An antibody Fv against a bacterial V-type ATPase F subunit, edit by edit

The target is the F subunit of a bacterial vacuolar-type, proton-transporting two-sector ATPase; the chain shown may be one domain of it. V-type ATPases couple ATP to the movement of protons or other ions across membranes.

Target sequence: MDFYVIGDEHMVLGFGLVGIPGTIVSSGDQMLDEIKSVIEKNVKIIMVNERIADSVRDKIETMILKMDFPLVIEIPDRNGPLPDRKSLRELLKSSIGFSL

The site discussed here is mostly helical (Gln30, Asp33, Glu34, Lys36, Ser37, Ile39, Glu40 and Met63), with strand residues Tyr4, Thr23 and Ile24 and loop residues Val25, Ser26, Asn42 and Met67. It mixes acidic side chains, a lysine and a few greasy patches. The binder is an antibody Fv with a heavy chain (HC) and a light chain (LC), each numbered sequentially from its first residue.

Starting antibody: VH: DVQLQESGPSLVKPSQTLSLTCSVTGDSVTNYYWSWIRKFPGNRLEYMGYVYSSGIAIYNPSLKSRISITRDTSKNQYYLDLNSVTTEDTATYYCANYSGDYWGQGTLVTVSA VL: DIVLTQSPATLSVTPGNSVSLSCRASQSIDSSLHWYQQKSHESPRLLIKFASMLLSGIPSRFSGSGSGTDFTLSINSVETEDFGMYFCQQRSNDHSTFGGGTKLEIK

A model of the two together, with the target as the first chain:
Amino acid sequence: MDFYVIGDEHMVLGFGLVGIPGTIVSSGDQMLDEIKSVIEKNVKIIMVNERIADSVRDKIETMILKMDFPLVIEIPDRNGPLPDRKSLRELLKSSIGFSL
Amino acid sequence: DVQLQESGPSLVKPSQTLSLTCSVTGDSVTNYYWSWIRKFPGNRLEYMGYVYSSGIAIYNPSLKSRISITRDTSKNQYYLDLNSVTTEDTATYYCANYSGDYWGQGTLVTVSA
Amino acid sequence: DIVLTQSPATLSVTPGNSVSLSCRASQSIDSSLHWYQQKSHESPRLLIKFASMLLSGIPSRFSGSGSGTDFTLSINSVETEDFGMYFCQQRSNDHSTFGGGTKLEIK
């Protein structure tokens, strides 16, 4: 499994349309707890909602310190998931340079 | 296949430090967050704390003044040190990953004069 | 501390019947609730993560449900290998806690 989403309902359901699993959270503290558990899923990239991550960004950095994987990338609300796979690939390429 | 094995003394005297080792095989200790959990007589489980891949540890507040969880990546091991033990620390001690997928077999530690 | 209250303390069942085990949290933990089985002389075995995510290798007769404060572990058509202790665990914050357990025993 290469990807996991932690964000609001719109983000999680949107990425769910292209087969990416996720967890809906409503606070930075819930996001932190979920990241700790998701690390053990051996995913390469965790996509987090930027708005929710804002208050806990420093703690997220501490959690992944000295790890090769996962990468945690923040997805802004205005760059949230689009309903089709082509749009998702464009978003991922523009956000992190990821080539699928 | 990740496997965990606790090792250390089965008997510790009051006021001494209880020191346990968890040996990890089948994967790198750096790929997981690691926990210590103990089971008291009477089947009550207590989460003692966990350590990040970075080596930063988070402790149960009731133990914070006397607990240390550390790791050694070159030996693929992590450790529990519990200072100033009393008979109330008598329990079966388990190492486990944070998510709880992998557990050691448990080691009974008795604190007795 | 977030207190998890498991009920009943003991549940007697004839193999083939179905059961439900309750875990109730003292405050909302969203879905950060996990279920373990522990048989005599064995280590705990994780069955369900995040209230409802069944782990690979766990029989499909096990299922979990709930969110917030009320959670249920269900076992459809209990088999003789299912008897033992069942614990819930919450990990909604940095101070994880366990429930007191439910003993599932043969009637």

Every structure and every effect on binding described below was computed, not measured. Each mutant was built on the template, meaning the best design so far, and replaced it only if predicted to be better. The starting antibody had no dependable modelled pose on the target, so its contacts could not be read.

1. HC Y50L + LC S92D was predicted to be deleterious, and the template stayed as it was. HC Tyr50 lies in CDR-H2 and LC Ser92 in CDR-L3. The first edit exchanged an aromatic, hydroxyl-bearing side chain for a smaller greasy one; the second added a negative charge. Neither residue had a reliable contact before or after, so the contacts do not explain the result, and the two edits cannot be separated.

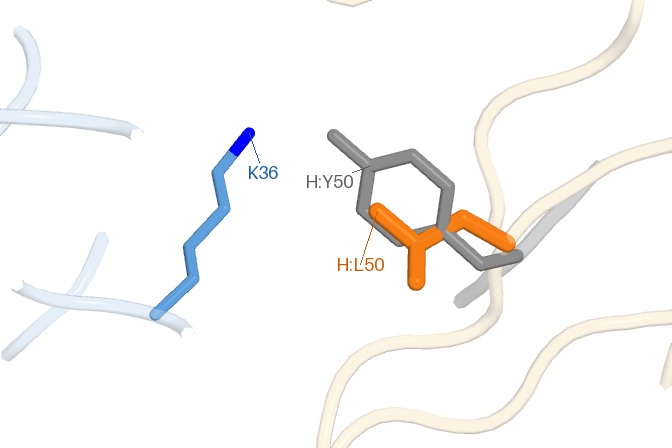
Close-up of HC Y50L near target Lys36, with the old side chain in gray, the new one in orange and the target residue in blue. Only one of the repeated predictions is pictured each time, with dashes for its possible hydrogen bonds; some don't hold up in repeat predictions, and the text doesn't count them.

2. HC S54R + HC D101E was also predicted to be deleterious, so neither edit was kept. Position 54 is in CDR-H2, where a small polar serine became a long, positively charged arginine. Position 101 is in CDR-H3, where glutamate kept the negative charge of aspartate but made the side chain longer. No trustworthy contacts were modelled for either version, and the cause remains open.

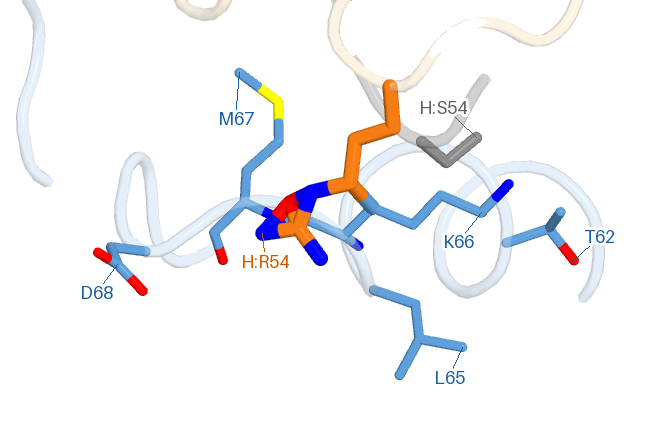
Close-up of HC S54R with target residues Thr62, Leu65, Lys66, Met67 and Asp68.

3. For HC S99R + LC F50Y, the predicted effect was again deleterious, and the template was unchanged. HC Ser99, in CDR-H3, gained both bulk and positive charge as arginine. LC Phe50, in CDR-L2, kept its ring as tyrosine but gained a polar hydroxyl. With no settled pose on either side of the change, the harm cannot be assigned to one edit or the other.

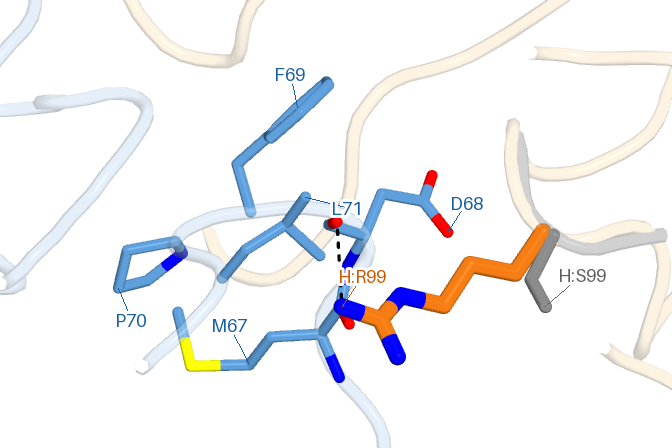
Close-up of HC S99R, with the old binder laid onto the new pose, near target residues Met67, Asp68, Phe69, Pro70 and Leu71.

4. HC Y33H, a single edit in CDR-H1, was predicted to be deleterious and was dropped. Histidine is still aromatic, but it is smaller and more polar than tyrosine. No firm contacts were available for either residue, so the structures show only that this swap did not help, not why.

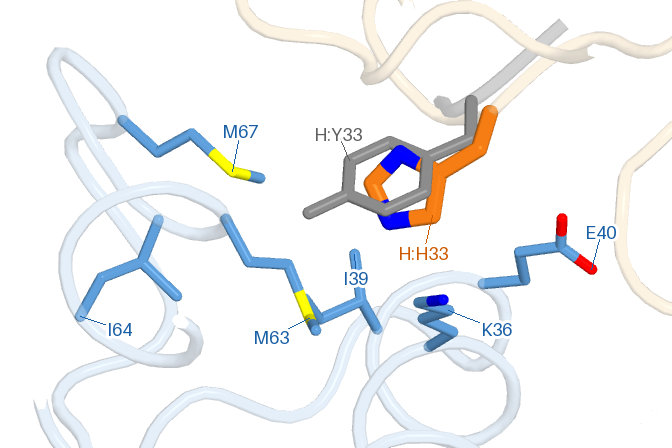
Close-up of HC Y33H with target residues Lys36, Ile39, Glu40, Met63, Ile64 and Met67.

5. LC F50K was predicted to be deleterious, and the template kept Phe50. This edit in CDR-L2 stood alone, so the effect belongs to it. It replaced a greasy aromatic ring with a flexible, positively charged chain. The contacts were unresolved before and after, but the loss of the ring is a plausible reason.

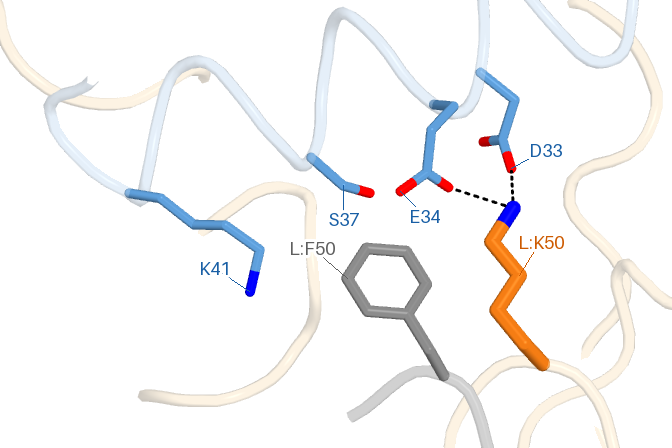
Close-up of LC F50K with target residues Asp33, Glu34, Ser37 and Lys41.

6. HC Y33F was predicted to be beneficial, and it became part of the template. The edit removed only the hydroxyl of Tyr33 in CDR-H1. Before it, no contact could be trusted; afterwards, Phe33 packed against target Lys36, Ile39 and Met63. A purely greasy ring probably suits the Ile39 and Met63 surface better than tyrosine or the more polar histidine did. With a readable pose in hand, the template's other contacts could now be examined too.

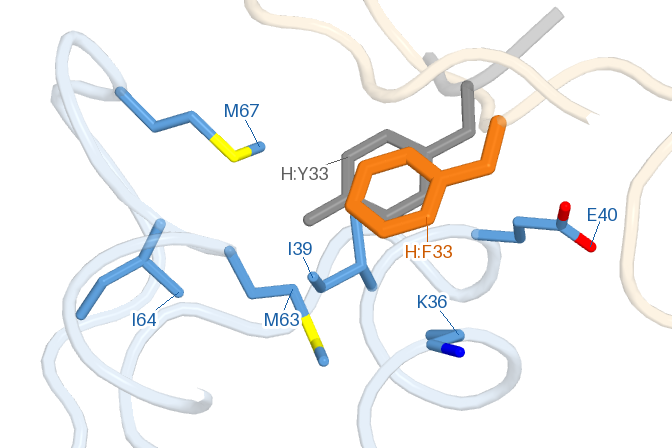
Close-up of HC Y33F with target residues Lys36, Ile39, Glu40, Met63, Ile64 and Met67.

7. HC Y98R + HC D101N + LC S31N was predicted to be strongly deleterious, and all three edits were discarded. In the template, HC Tyr98 in CDR-H3 hydrogen-bonded to target Asp33, packed on Asp33 and Lys36, and used its backbone to hydrogen-bond to Glu40. HC Asp101 placed a negative charge near the like-charged Glu40, and LC Ser31 in CDR-L1 only grazed Gln30. None of the replacements had a dependable contact. Arginine lacks the tyrosine ring and would bring positive charge towards Lys36, which may have hurt, though the edits were not tested apart.

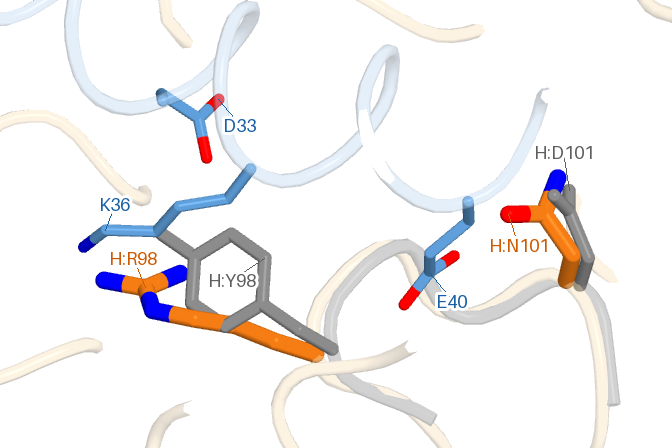
Close-up of HC Y98R and HC D101N, with the mutant laid onto the earlier design's pose, near target residues Asp33, Lys36 and Glu40.

8. HC Y32N + HC Y52R + LC M53G was predicted to be strongly deleterious, leaving the template intact. HC Tyr32 in CDR-H1 had packed on target Glu40, HC Tyr52 in CDR-H2 on Thr62 and Met63, and LC Met53 in CDR-L2 on Thr23. No reliable contact remained for any of the three new residues. A likely reason is the loss of packing surface, since two large rings and a methionine were removed at once, but the share of each edit is unknown.

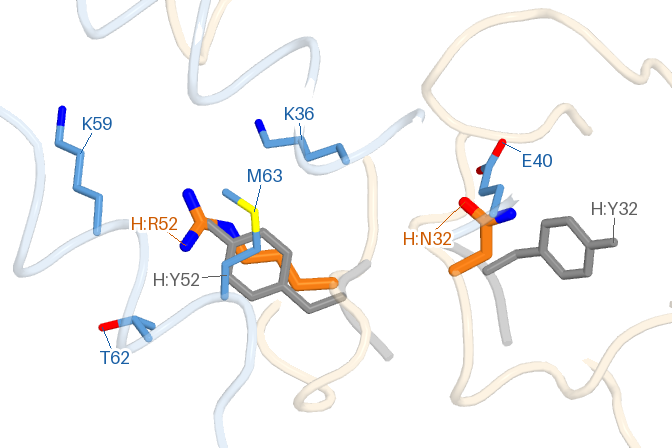
Close-up of HC Y52R and HC Y32N, with the mutant laid onto the earlier design's pose, near target residues Lys36, Glu40, Lys59, Thr62 and Met63.

9. The paired edits HC N97I + LC S32Y were predicted to be strongly deleterious and were not retained. HC Asn97, in CDR-H3, had hydrogen-bonded to target Glu40 and packed on it. LC Ser32, in CDR-L1, made slight contact with Gln30. The new residues had no settled contacts. Isoleucine cannot make a side-chain hydrogen bond, and tyrosine is far bulkier than serine; either change could have contributed, and this mutant does not tell them apart.

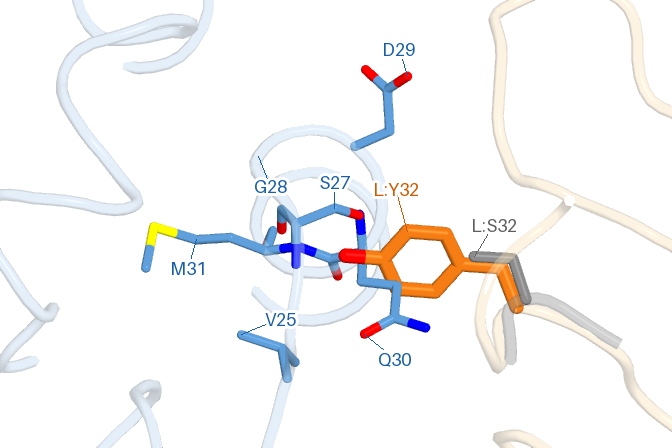
Close-up of LC S32Y, with the mutant laid onto the earlier design's pose, near target residues Val25, Ser27, Gly28, Asp29, Gln30 and Met31.

10. HC Y98F + LC H34S was predicted to be deleterious, and the template retained both original residues. HC Tyr98 and LC His34, the latter in CDR-L1, had each hydrogen-bonded to target Asp33. Neither replacement had a trustworthy contact. Phenylalanine lacks the hydroxyl and serine is shorter than histidine, so a weaker hold on Asp33 is a reasonable inference for the pair.

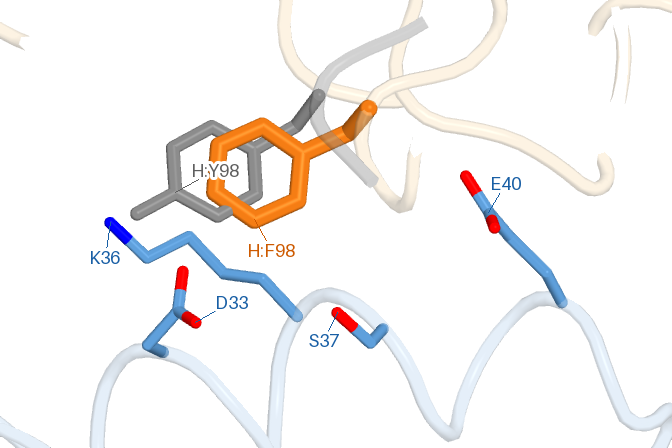
Close-up of HC Y98F with target residues Asp33, Lys36, Ser37 and Glu40.

11. HC Y52F on its own was predicted to be strongly deleterious, so Tyr52 stayed. This CDR-H2 residue had packed on target Thr62 and Met63, and phenylalanine showed no dependable contact in its place. Only a hydroxyl was removed, and phenylalanine can also pack, so the listed contacts do not explain so large an effect.

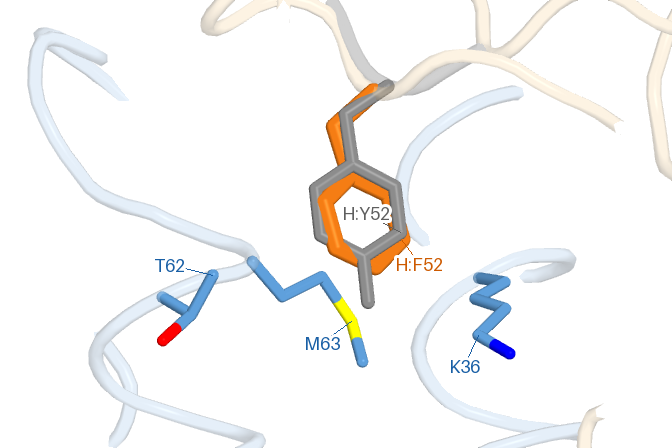
Close-up of HC Y52F with target residues Lys36, Thr62 and Met63.

12. HC V29I + HC N97L + LC M53Q was predicted to be strongly beneficial, and all three edits entered the template. HC position 29, in CDR-H1, had no steady target contact before or after. HC Leu97 kept the packing on target Glu40 but lost asparagine's hydrogen bond. LC Gln53 exchanged methionine's packing on Thr23 for packing on Ile24 and a hydrogen bond to the Ile24 backbone, a sensible role for a long polar side chain. Elsewhere, HC Tyr32 gained a hydrogen bond to Asn42, the HC Ser99 backbone one to Glu40, and LC Ser31 one to Gln30. HC Tyr52 and HC Ser53 lost packing on Thr62 and Met67, and HC Asp101 no longer crowded Glu40. No single edit can claim the gain.

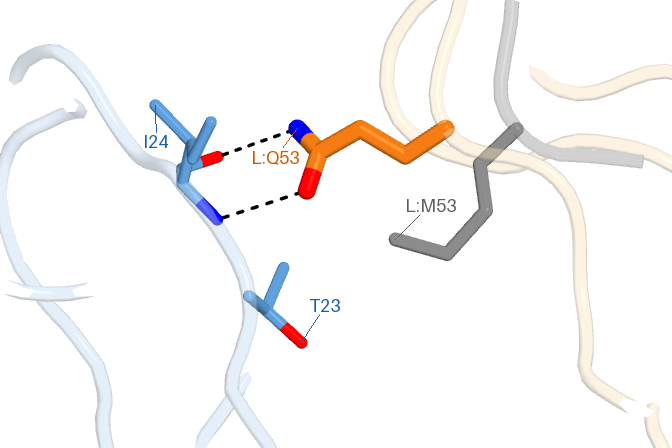
Close-up of LC M53Q with target residues Thr23 and Ile24.

13. HC Y52F + HC A57R was predicted to be beneficial, and both CDR-H2 edits were carried forward. Tyr52 had only brushed target Lys36; Phe52 lightly touched Met63 and Met67 instead. Neither Ala57 nor Arg57 held a steady target contact. In CDR-H1, HC Asp27 gained a hydrogen bond to Asn42 and HC Tyr32 gained packing on Ile39. The same Y52F edit had looked strongly harmful in an earlier template, so its effect appears to depend on the surrounding design or on Arg57. The contacts do not settle which.

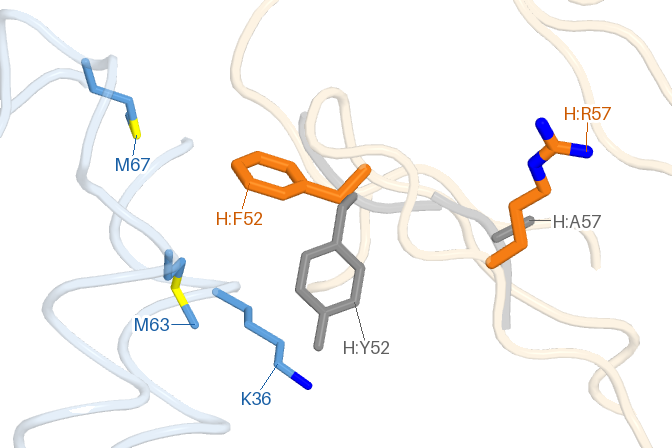
Close-up of HC Y52F and HC A57R with target residues Lys36, Met63 and Met67.

14. LC D30E + LC F50E was predicted to be strongly deleterious, and the template was left alone. LC Asp30, in CDR-L1, only skimmed target Gln30, while LC Phe50 packed on Thr23, Val25, Gln30 and Glu34. Both glutamates lacked reliable contacts. Replacing the ring at position 50 with a charged chain probably cost packing, which also fits the poor showing of Lys50, although D30E was not tested separately.

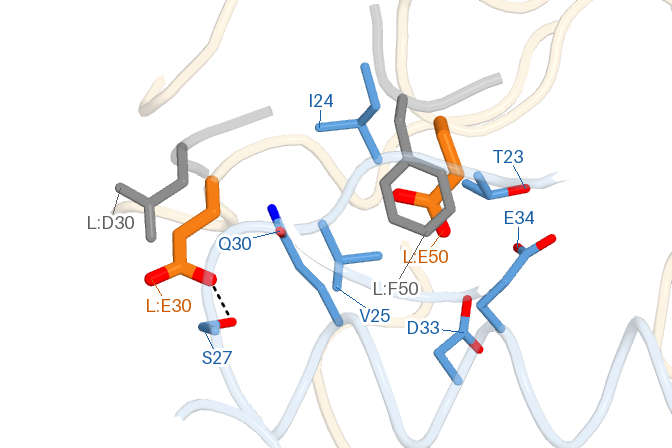
Close-up of LC F50E and LC D30E with target residues Thr23, Ile24, Val25, Ser27, Gln30, Asp33 and Glu34.

15. HC S99K was predicted to be strongly deleterious, and Ser99 was kept. That CDR-H3 serine packed on target Ser37 and hydrogen-bonded to Glu40 through both its side chain and its backbone. Lys99 kept only the packing on Ser37. HC Asp27 and HC Tyr32 also lost their hydrogen bonds to Asn42, and Tyr32 its packing on Ile39, while HC Asp27 and HC Asn31 moved onto Lys41. Lysine's positive charge might seem suited to Glu40, yet no such pairing was modelled; its bulk is the likelier problem.

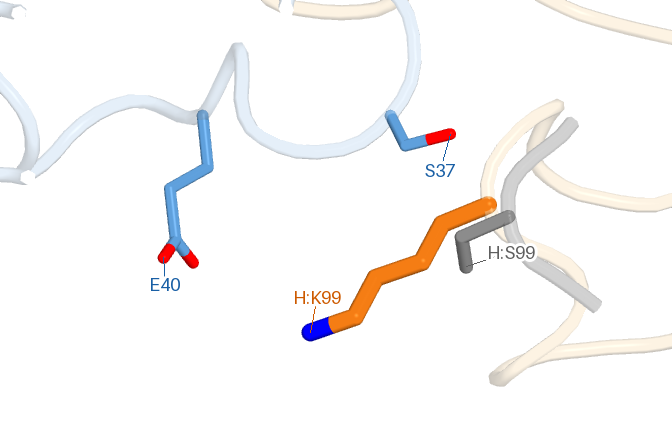
Close-up of HC S99K with target residues Ser37 and Glu40.

16. HC Y32D + LC K49L was predicted to be strongly deleterious, and neither edit was adopted. HC Tyr32 had packed on target Ile39 and Glu40 and hydrogen-bonded to Asn42. LC Lys49, a framework residue, had hydrogen-bonded to Tyr4 and Thr23, packed on Thr23 and formed a salt bridge with Glu34. Neither new residue had a settled contact. The charge changes look unfavorable, since aspartate would face Glu40 and leucine cannot pair with Glu34, but the two effects were not separated.

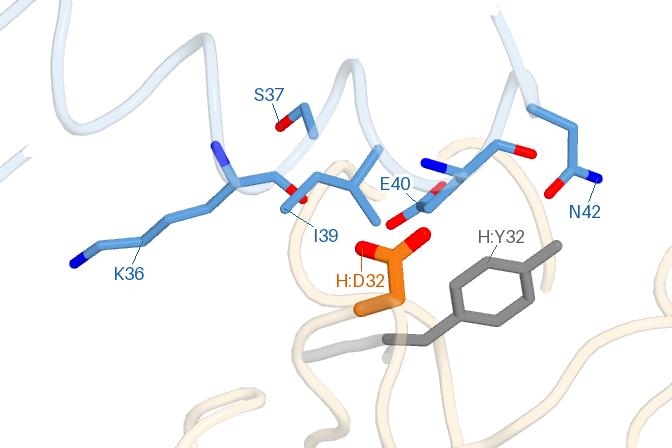
Close-up of HC Y32D, with the mutant laid onto the earlier design's pose, near target residues Lys36, Ser37, Ile39, Glu40 and Asn42.

The best design overall was therefore the template that came from HC Y52F + HC A57R. It also carries HC Y33F, HC V29I, HC N97L and LC M53Q, and it was predicted to be far better than the starting antibody.

Final antibody: VH: DVQLQESGPSLVKPSQTLSLTCSVTGDSITNYFWSWIRKFPGNRLEYMGYVFSSGIRIYNPSLKSRISITRDTSKNQYYLDLNSVTTEDTATYYCALYSGDYWGQGTLVTVSA VL: DIVLTQSPATLSVTPGNSVSLSCRASQSIDSSLHWYQQKSHESPRLLIKFASQLLSGIPSRFSGSGSGTDFTLSINSVETEDFGMYFCQQRSNDHSTFGGGTKLEIK

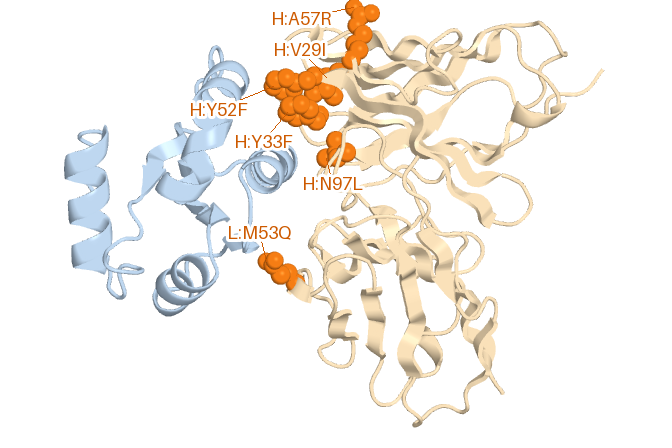
The whole final complex, with the target in pale blue, the binder in pale orange and the side chains that differ from the start as orange spheres.

What does this target want from a binder? The predictions favor a greasy aromatic ring at HC 33, against Lys36, Ile39 and Met63; phenylalanine did better there than tyrosine, and histidine did worse than tyrosine. They favor a small residue at HC 99, where serine reaches Glu40 and lysine, tested alone, did badly. At LC 50 they favor phenylalanine over lysine; glutamate and tyrosine also fared poorly, but only alongside other edits.

Other positions carry more doubt, because their edits came in groups. HC Tyr98 appears valuable for combining a ring with a hydrogen bond to Asp33, and HC Tyr32 for reaching Ile39, Glu40 and Asn42. LC Lys49 offers a positive charge to Glu34, and LC Gln53 a polar side chain to the Ile24 backbone. In the final model, HC Tyr50 hydrogen-bonds to Lys36, LC Ser31 and Ser32 to Gln30, and LC Arg91 forms a salt bridge with Asp33; Arg91 was never varied. HC 97 tolerated leucine within a favorable group, and the effect of HC 52 changed with its context.

The predictions advise against bulk at HC 99 and against losing the ring at LC 50. More tentatively, they advise against adding negative charge near Glu34 or Glu40, or giving up the polar contacts with Asp33.